The target is a Cro/Cl family transcriptional regulator.

Target sequence: MQIVLYQLRKQNDISQEKMADVIGKTSVSYRNKELGRTDFSSSEMFKIANFFHKSISEIFIDNTTQSVN

Starting nanobody, numbered sequentially along the chain: QVQLVESGGGLVQAGGSLRLSCAVSGRTVSTNASGWFRQAPGKEREFVATIFPGDGFTLYADSVKGRFTISRDTAKNMVFLQMNSLKIEDTALYYCAVDDPSVPGEYPDDKGYAYWGQGTQVTVSS

Modelled complex:
């Protein structure tokens, strides 16, 4: 799950539908990406970073560095 | 066919503890968000807790933070709610719920969950 993105979106009272519009996808597609069922593309991550005026590293966690132990 | 079966409800004195269980079939708790909701008589159903798929990040309603703990057993495909320091206002019918990847909805909103159990009654007495 993209926990930082979720928290940032909820803190700013922004809907999944609005975020889907930012990346040009459906609300269902955005929801699945935010939950970590599917990945954001690099283009999508840049669009979100620009929308929040933050860097990609401030918003997106690298799921490959999460514990595999 | 998706089925959710809650158990573990009952009568308990204020300050006591209960553990609710939810047996899930037809969906997996490792890949779907699972949540607990509750509804007191004459009130709207309210969010209690959610555990997210994958990493198992958890959210709680402010009214239960520090008292309730959501957890899951992915091998048994079960979701749990440990309820400690119970208060009279915790009296409600408690529902287990699981999401679906094809259904839109916000967390912790009940619209984010596609499948629901029948509920288990928790009654807290003074």
């Amino acid at each position: 799950m993209q926990i930082v993105l979720y928290q940032l979106r909820k803190q700013n009272d922004i809907s999944q539908e609005k975020m889907a519009d930012v990346i040009g996808k459906t609300s269902v597609s955005y929801r699945n990406k935010e939950l970590g069922r599917t990945d954001f593309s690099s283009s999508e991550m840049f669009k979100i970073a620009n929308f929040f005026h933050k860097s990609i590293s401030e918003i997106f966690i690298d799921n490959t560095t999460q514990s595999v132990n | 066919q998706v089925q959710l079966v809650e158990s573990g409800g009952g009568l308990v004195q204020a300050g006591g503890s209960l553990r609710l269980s939810c047996a899930v079939s037809g969906r997996t708790v490792s890949t779907n968000a699972s949540g607990w909701f509750r509804q007191a008589p004459g009130k709207e159903r309210e969010f209690v807790a959610t555990i997210f798929p994958g990493d198992g990040f958890t959210l709680y309603a402010d009214s239960v933070k520090g008292r309730f703990t959501i957890s899951r057993d992915t091998a048994k495909n079960m979701v749990f709610l440990q309820m400690n320091s119970l208060k009279i206002e915790d009296t409600a019918l408690y529902y287990c719920a699981v999401d679906d990847p094809s259904v839109p909805g916000e967390y912790p909103d009940d619209k984010g969950y596609a499948y629901w159990g029948q509920g288990t009654q928790v009654t807290v007495s003074s």

All structures and changes in binding described here are computed predictions, not measurements.

The first mutant puts asparagine in place of Asp100 in the binder's CDR3 loop, and predicted binding is essentially unchanged. The aspartate only grazes the target's Arg31 and Arg37, and the asparagine grazes just Arg31. The charge seems to matter little here, and the starting design is retained.

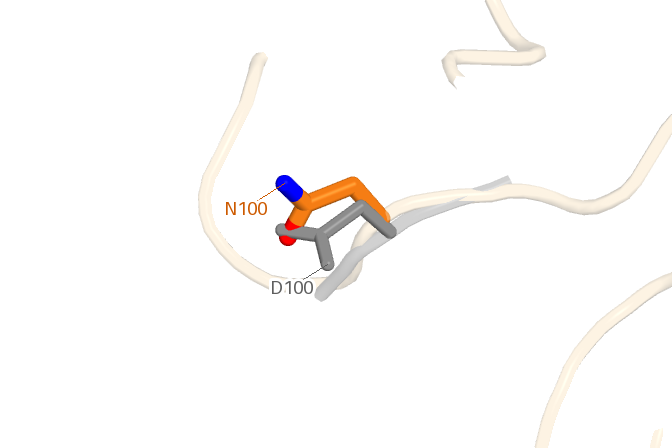
Asparagine (orange) in place of Asp100 (gray), with no target residue (blue in other close-ups) near enough to draw. Each close-up shows one of several predicted models, with close polar atoms joined by dashes; the description keeps to bonds found in a majority of the models.

Tryptophan in place of Phe57, in CDR2, comes out level in the prediction. Either ring rests against the target's Met1 and Ile3, so the larger one finds no new partner. Phenylalanine stays.

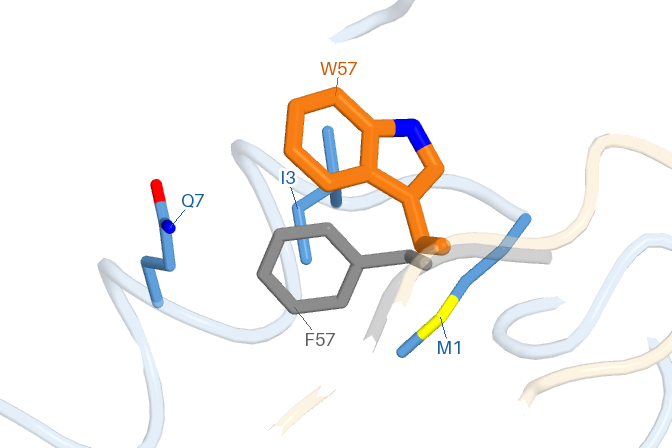
Tryptophan in place of Phe57, with target Met1, Ile3 and Gln7.

With tyrosine in place of Phe52, also in CDR2, the nanobody is a poorer predicted binder. The phenylalanine lies against the target's nonpolar Met1 and Leu35. A hydroxyl may be costly to bury there, but the mutant cannot be placed reliably enough to tell.

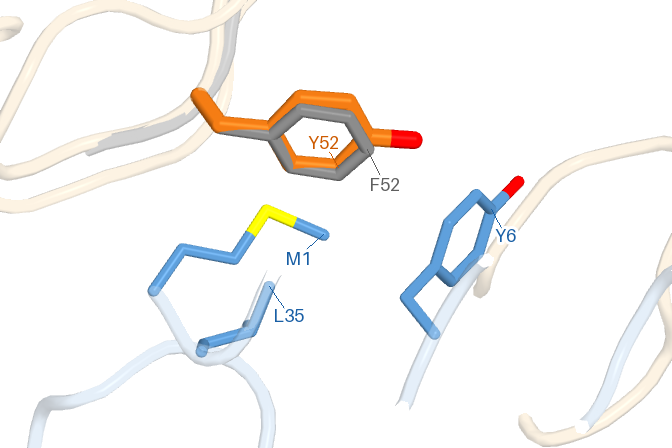
Tyrosine in place of Phe52, overlaid on the earlier pose, with target Met1, Tyr6 and Leu35.

Valine in place of Ala33, in CDR1, comes out far ahead in the prediction. Alanine only brushes the target's Arg37, whereas valine settles against its Leu35, plausibly filling a nonpolar gap. The binder's Asp99 also fits more closely against target Arg31, although Val103 loses its backbone hydrogen bond to that arginine. This becomes the best design so far.

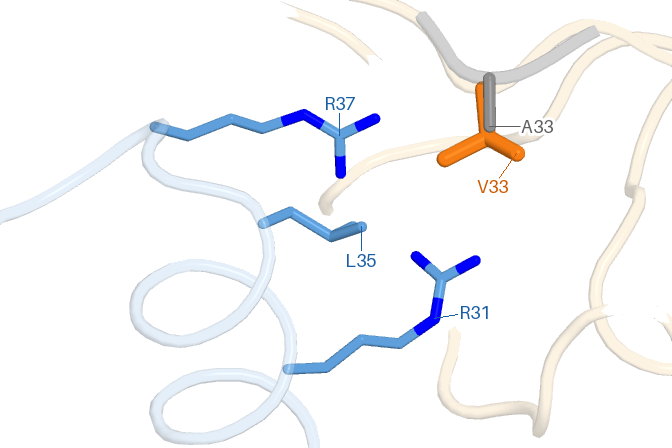
Valine in place of Ala33, with target Arg31, Leu35 and Arg37.

On that background, lysine in place of Phe57 leaves predicted binding about the same and is not kept. Lysine retains the ring's contacts with target Met1 and Ile3 but lacks the one with Tyr6. Its long hydrocarbon stem can apparently stand in for an aromatic ring.

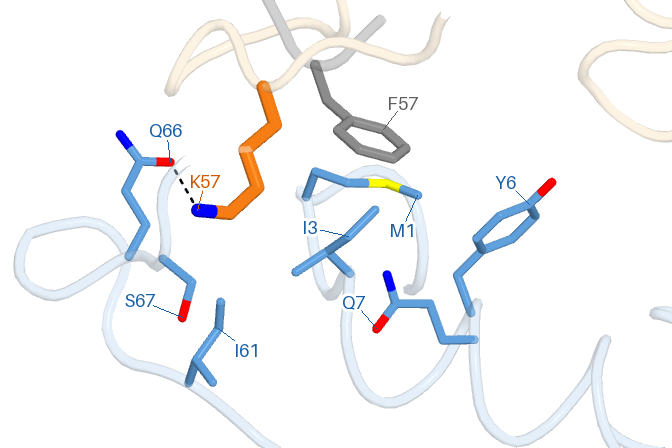
Lysine in place of Phe57, with target residues including Met1, Ile3 and Tyr6.

Aspartate in place of Val103, in CDR3, is predicted to weaken binding greatly. Valine lightly touches target Val28 and Arg31, while aspartate holds no lasting contact. The binder's Pro104 gains contacts with target Arg31 and Asn32, but Arg31 loses its salt bridge to Asp99 and its hydrogen bond to the Gly105 backbone. A residue with little contact of its own may still shape its loop.

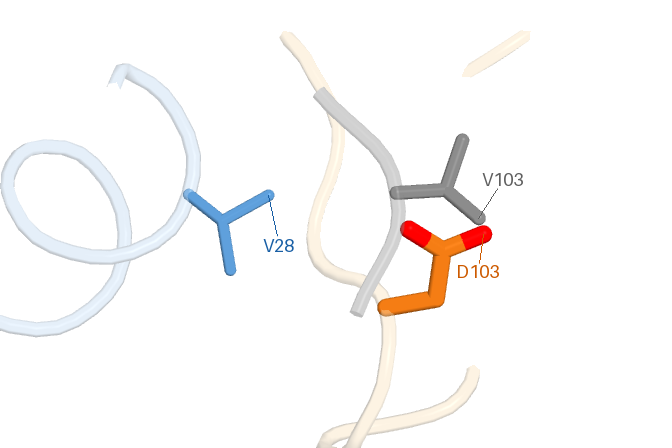
Aspartate in place of Val103, with target Val28.

The mutant with aspartate in place of Gly105, in the same loop, falls far behind in the prediction. The glycine backbone hydrogen-bonds to target Gln16 and Arg31, and the mutant has no dependable modelled position. The loop may need glycine's small size or unusual backbone freedom here.

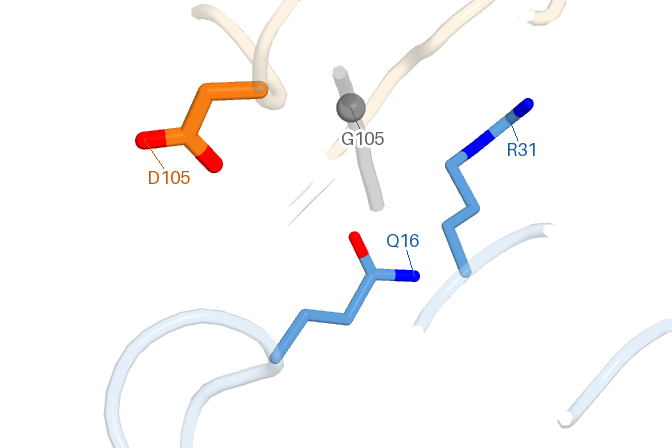
Aspartate in place of Gly105, overlaid on the earlier pose, with target Gln16 and Arg31.

Isoleucine in place of Glu106 makes a much poorer predicted binder. This CDR3 glutamate forms salt bridges with target Arg9 and Lys10, and lies against Gln16 while hydrogen-bonding to its backbone. Where the mutant sits is uncertain, but a hydrocarbon side chain can supply none of those polar interactions, which probably explains the loss.

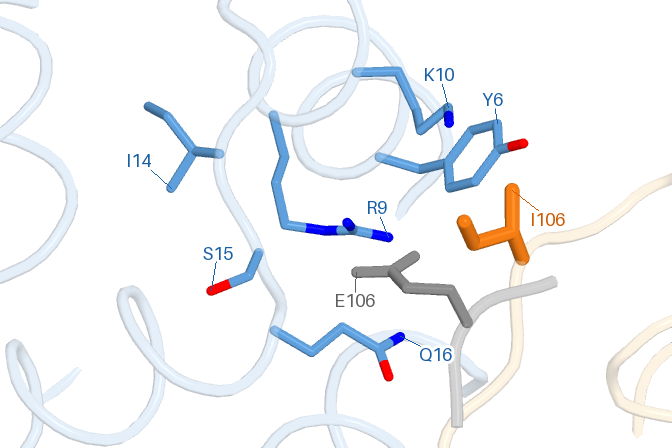
Isoleucine in place of Glu106, with target residues including Arg9, Lys10 and Gln16.

Threonine in place of Val103 is predicted to strengthen binding. Where valine skims target Val28 and Arg31, threonine nestles against Arg31 and hydrogen-bonds to it through the backbone. It keeps valine's branched shape while adding polarity, which may suit an arginine neighbor. Although the binder's Pro104 parts from target Val28, and Glu106 loses its salt bridge to target Lys10, this is now the best design so far.

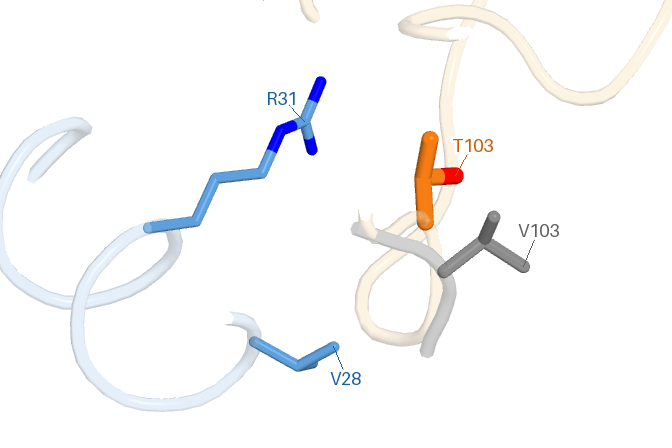
Threonine in place of Val103, with target Val28 and Arg31.

With proline in place of Gly105, predicted binding weakens sharply. Glycine's backbone hydrogen bond to target Arg31 gives way to glancing contact with Arg31 and Leu35. The whole binder shifts, and CDR2 leaves target Tyr6 while gaining contacts with Arg37 and Asn63. Like aspartate, the rigid proline suggests that this position needs a small, flexible residue.

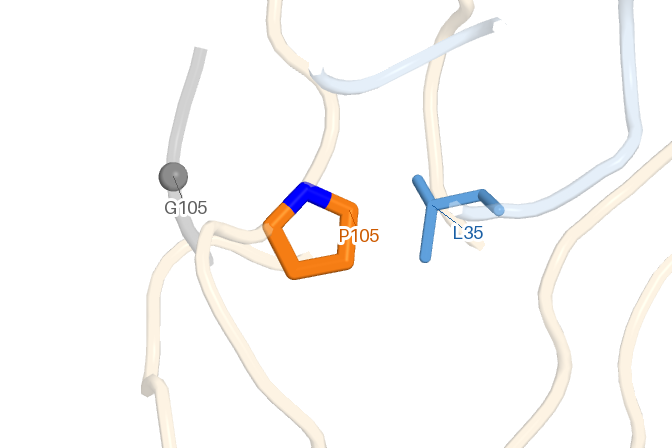
Proline in place of Gly105, with the old binder overlaid on the new pose and target Leu35 drawn.

Arginine in place of Asp55, in CDR2, makes no appreciable difference to the prediction. The aspartate has no consistent partner, while arginine forms a salt bridge with target Asp62. Such a pairing may only repay the cost of displacing water from the charges. The substitution is not carried forward.

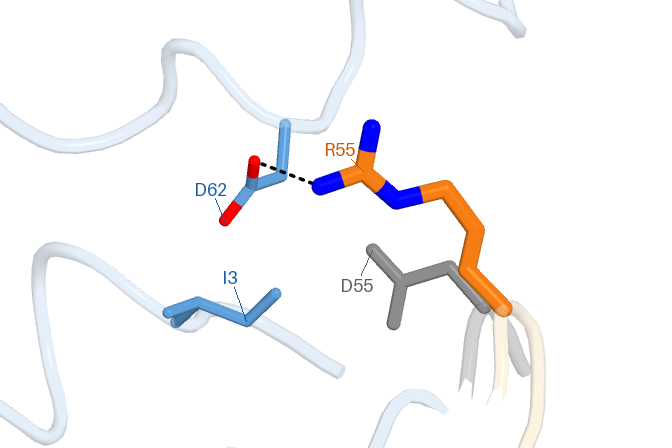
Arginine in place of Asp55, with target Ile3 and Asp62.

Asparagine in place of Thr103 comes out far behind in the prediction. Threonine's hold on target Arg31 disappears with no stable replacement, and the binder's Asp99 loses its salt bridge to that arginine, despite new contacts from Pro101 and Pro104. Aspartate at 103 breaks the same bridge, so branching at the beta carbon, shared by valine and threonine, may be what positions the loop.

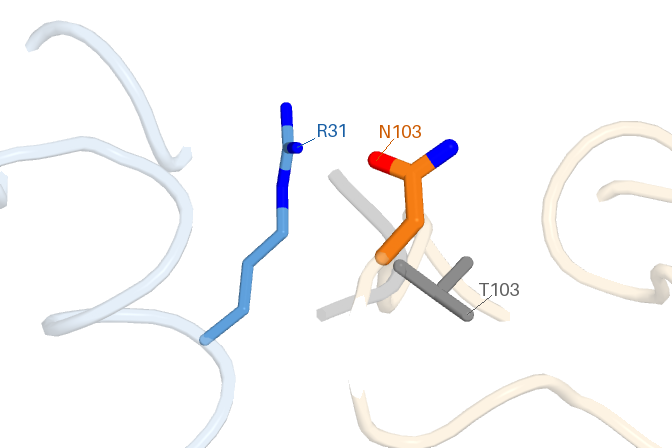
Asparagine in place of Thr103, with target Arg31.

The mutant with aspartate in place of Pro108, in CDR3, is a better predicted binder and becomes the best design so far. Proline has no persistent contact, while aspartate just reaches target Lys10. The binder's Glu106 regains its salt bridge to Lys10, and the hydrogen bond to target Gln16 now comes from the Gly105 backbone instead of Glu106. CDR2 meanwhile loses contact with target Tyr6. Either negative charge near the lysine or a freer backbone could account for the gain.

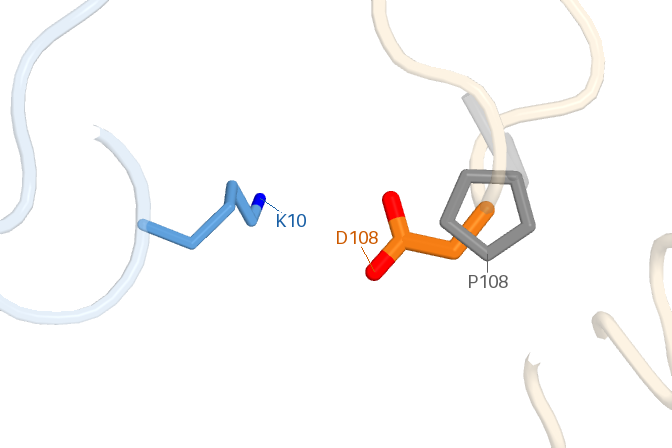
Aspartate in place of Pro108, with target Lys10.

Leucine in place of Phe52 ties in the prediction, so phenylalanine remains. Leucine keeps the contact with target Met1 but not Leu35, while the binder's Leu59 returns to target Tyr6. Taken with the tyrosine mutant, this suggests that nonpolar character matters more here than a ring.

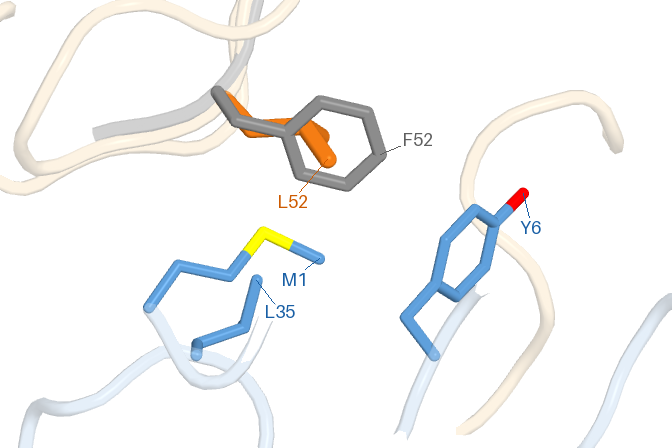
Leucine in place of Phe52, with target Met1, Tyr6 and Leu35.

Serine in place of Pro104, in CDR3, gives a comparable predicted binder and is set aside. Proline leans on target Val28, whereas serine only skirts Gln16, Ser27, Val28 and Arg31. The binder's Thr103 loses its backbone hydrogen bond to Arg31 at no evident cost, so that bond alone may not explain threonine's advantage.

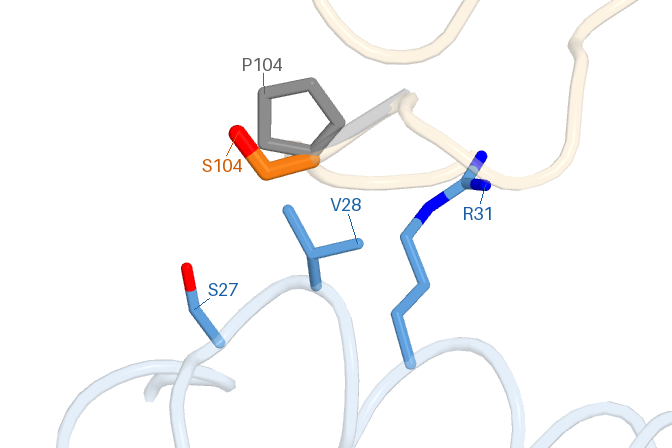
Serine in place of Pro104, with target Ser27, Val28 and Arg31.

Tyrosine in place of Gly112, late in CDR3, is predicted to weaken binding substantially. Glycine hydrogen-bonds to target Arg31 through its backbone, while tyrosine both hydrogen-bonds to that arginine and presses against it. Arg31 gains a bond to the binder's Pro101, but loses its bond to Gly105 and its close fit with Asp99 and Thr103. The bulky ring probably disturbs more than it adds.

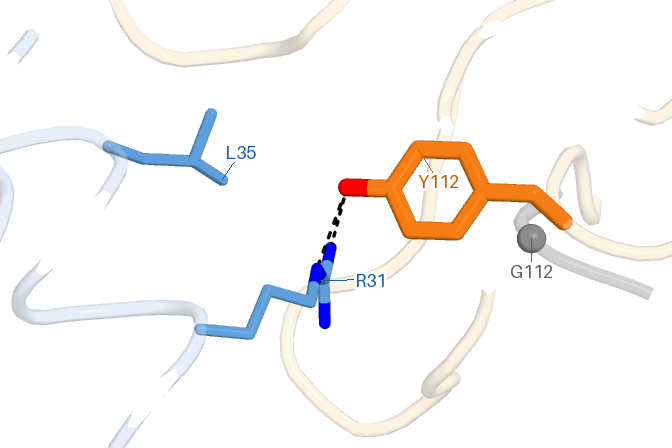
Tyrosine in place of Gly112, with target Arg31 and Leu35.

With glutamate in place of Asp108, predicted binding holds steady. The longer side chain turns a faint contact with target Lys10 into a salt bridge, and the binder's Phe57 regains target Tyr6. These additions bring no clear benefit, so either acid seems to serve, and aspartate stays.

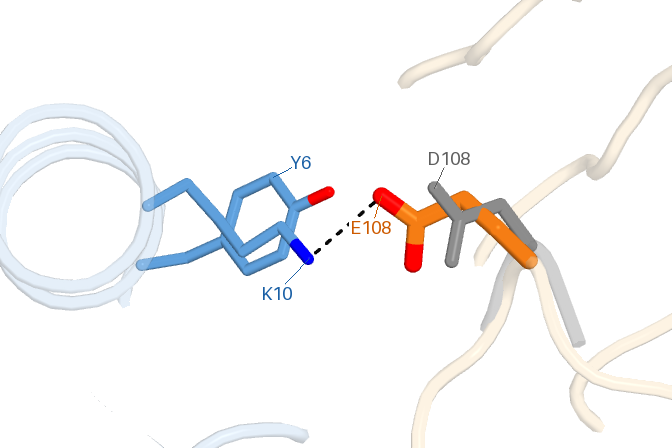
Glutamate in place of Asp108, with target Tyr6 and Lys10.

Valine in place of Pro104 comes out neither ahead nor behind in the prediction and is not adopted. It adds target Ser27 to proline's contact with Val28, while the binder's Thr103 again loses its backbone bond to target Arg31. Position 104 appears fairly tolerant.

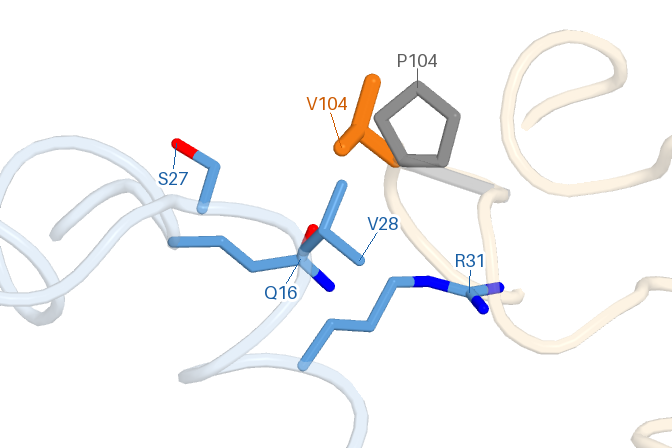
Valine in place of Pro104, with target Gln16, Ser27, Val28 and Arg31.

Histidine in place of Tyr107, in CDR3, yields a poorer predicted binder. Tyrosine sits among the target's Tyr6, Arg31, Glu34 and Leu35 and hydrogen-bonds to Glu34. Histidine keeps the other neighbors and hydrogen-bonds to Arg31, but loses Glu34, probably because it is too short to reach.

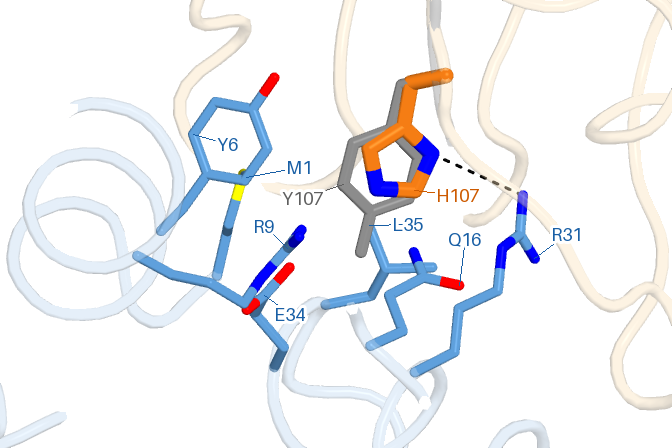
Histidine in place of Tyr107, with target residues including Tyr6, Arg31, Glu34 and Leu35.

The best design overall carries valine in place of Ala33, threonine in place of Val103 and aspartate in place of Pro108. It is a far better predicted binder than the starting nanobody, and its interface is modelled with confidence.

Final sequence: QVQLVESGGGLVQAGGSLRLSCAVSGRTVSTNVSGWFRQAPGKEREFVATIFPGDGFTLYADSVKGRFTISRDTAKNMVFLQMNSLKIEDTALYYCAVDDPSTPGEYDDDKGYAYWGQGTQVTVSS

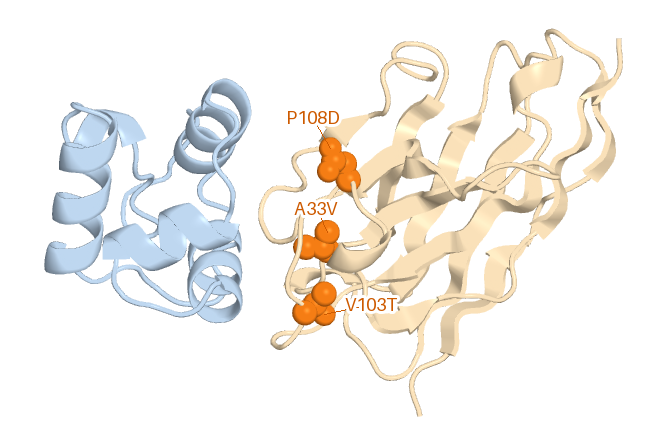
The final complex, with the target pale blue, the binder pale orange and its substituted Val33, Thr103 and Asp108 side chains as orange spheres.

Against this target, the predictions favor a CDR3 fitted closely around the target's Arg31. The binder's Asp99 pairs with that arginine and Arg37, a beta-branched residue, preferably threonine, occupies 103, and glycines at 105 and 112 offer backbone hydrogen bonds. They also favor Glu106 facing target Arg9 and Lys10, an acid nearby at 108, and Tyr107 reaching target Glu34. The target's nonpolar Leu35 and Met1 are best served by valine at 33 and phenylalanine or leucine at 52.

Binder positions 55, 57, 100 and 104 tolerate the substitutions tried, without predicted gain. The changes to avoid are replacing the glycines at 105 and 112, putting aspartate or asparagine at 103, making 106 nonpolar, shortening 107 to histidine and adding a hydroxyl at 52.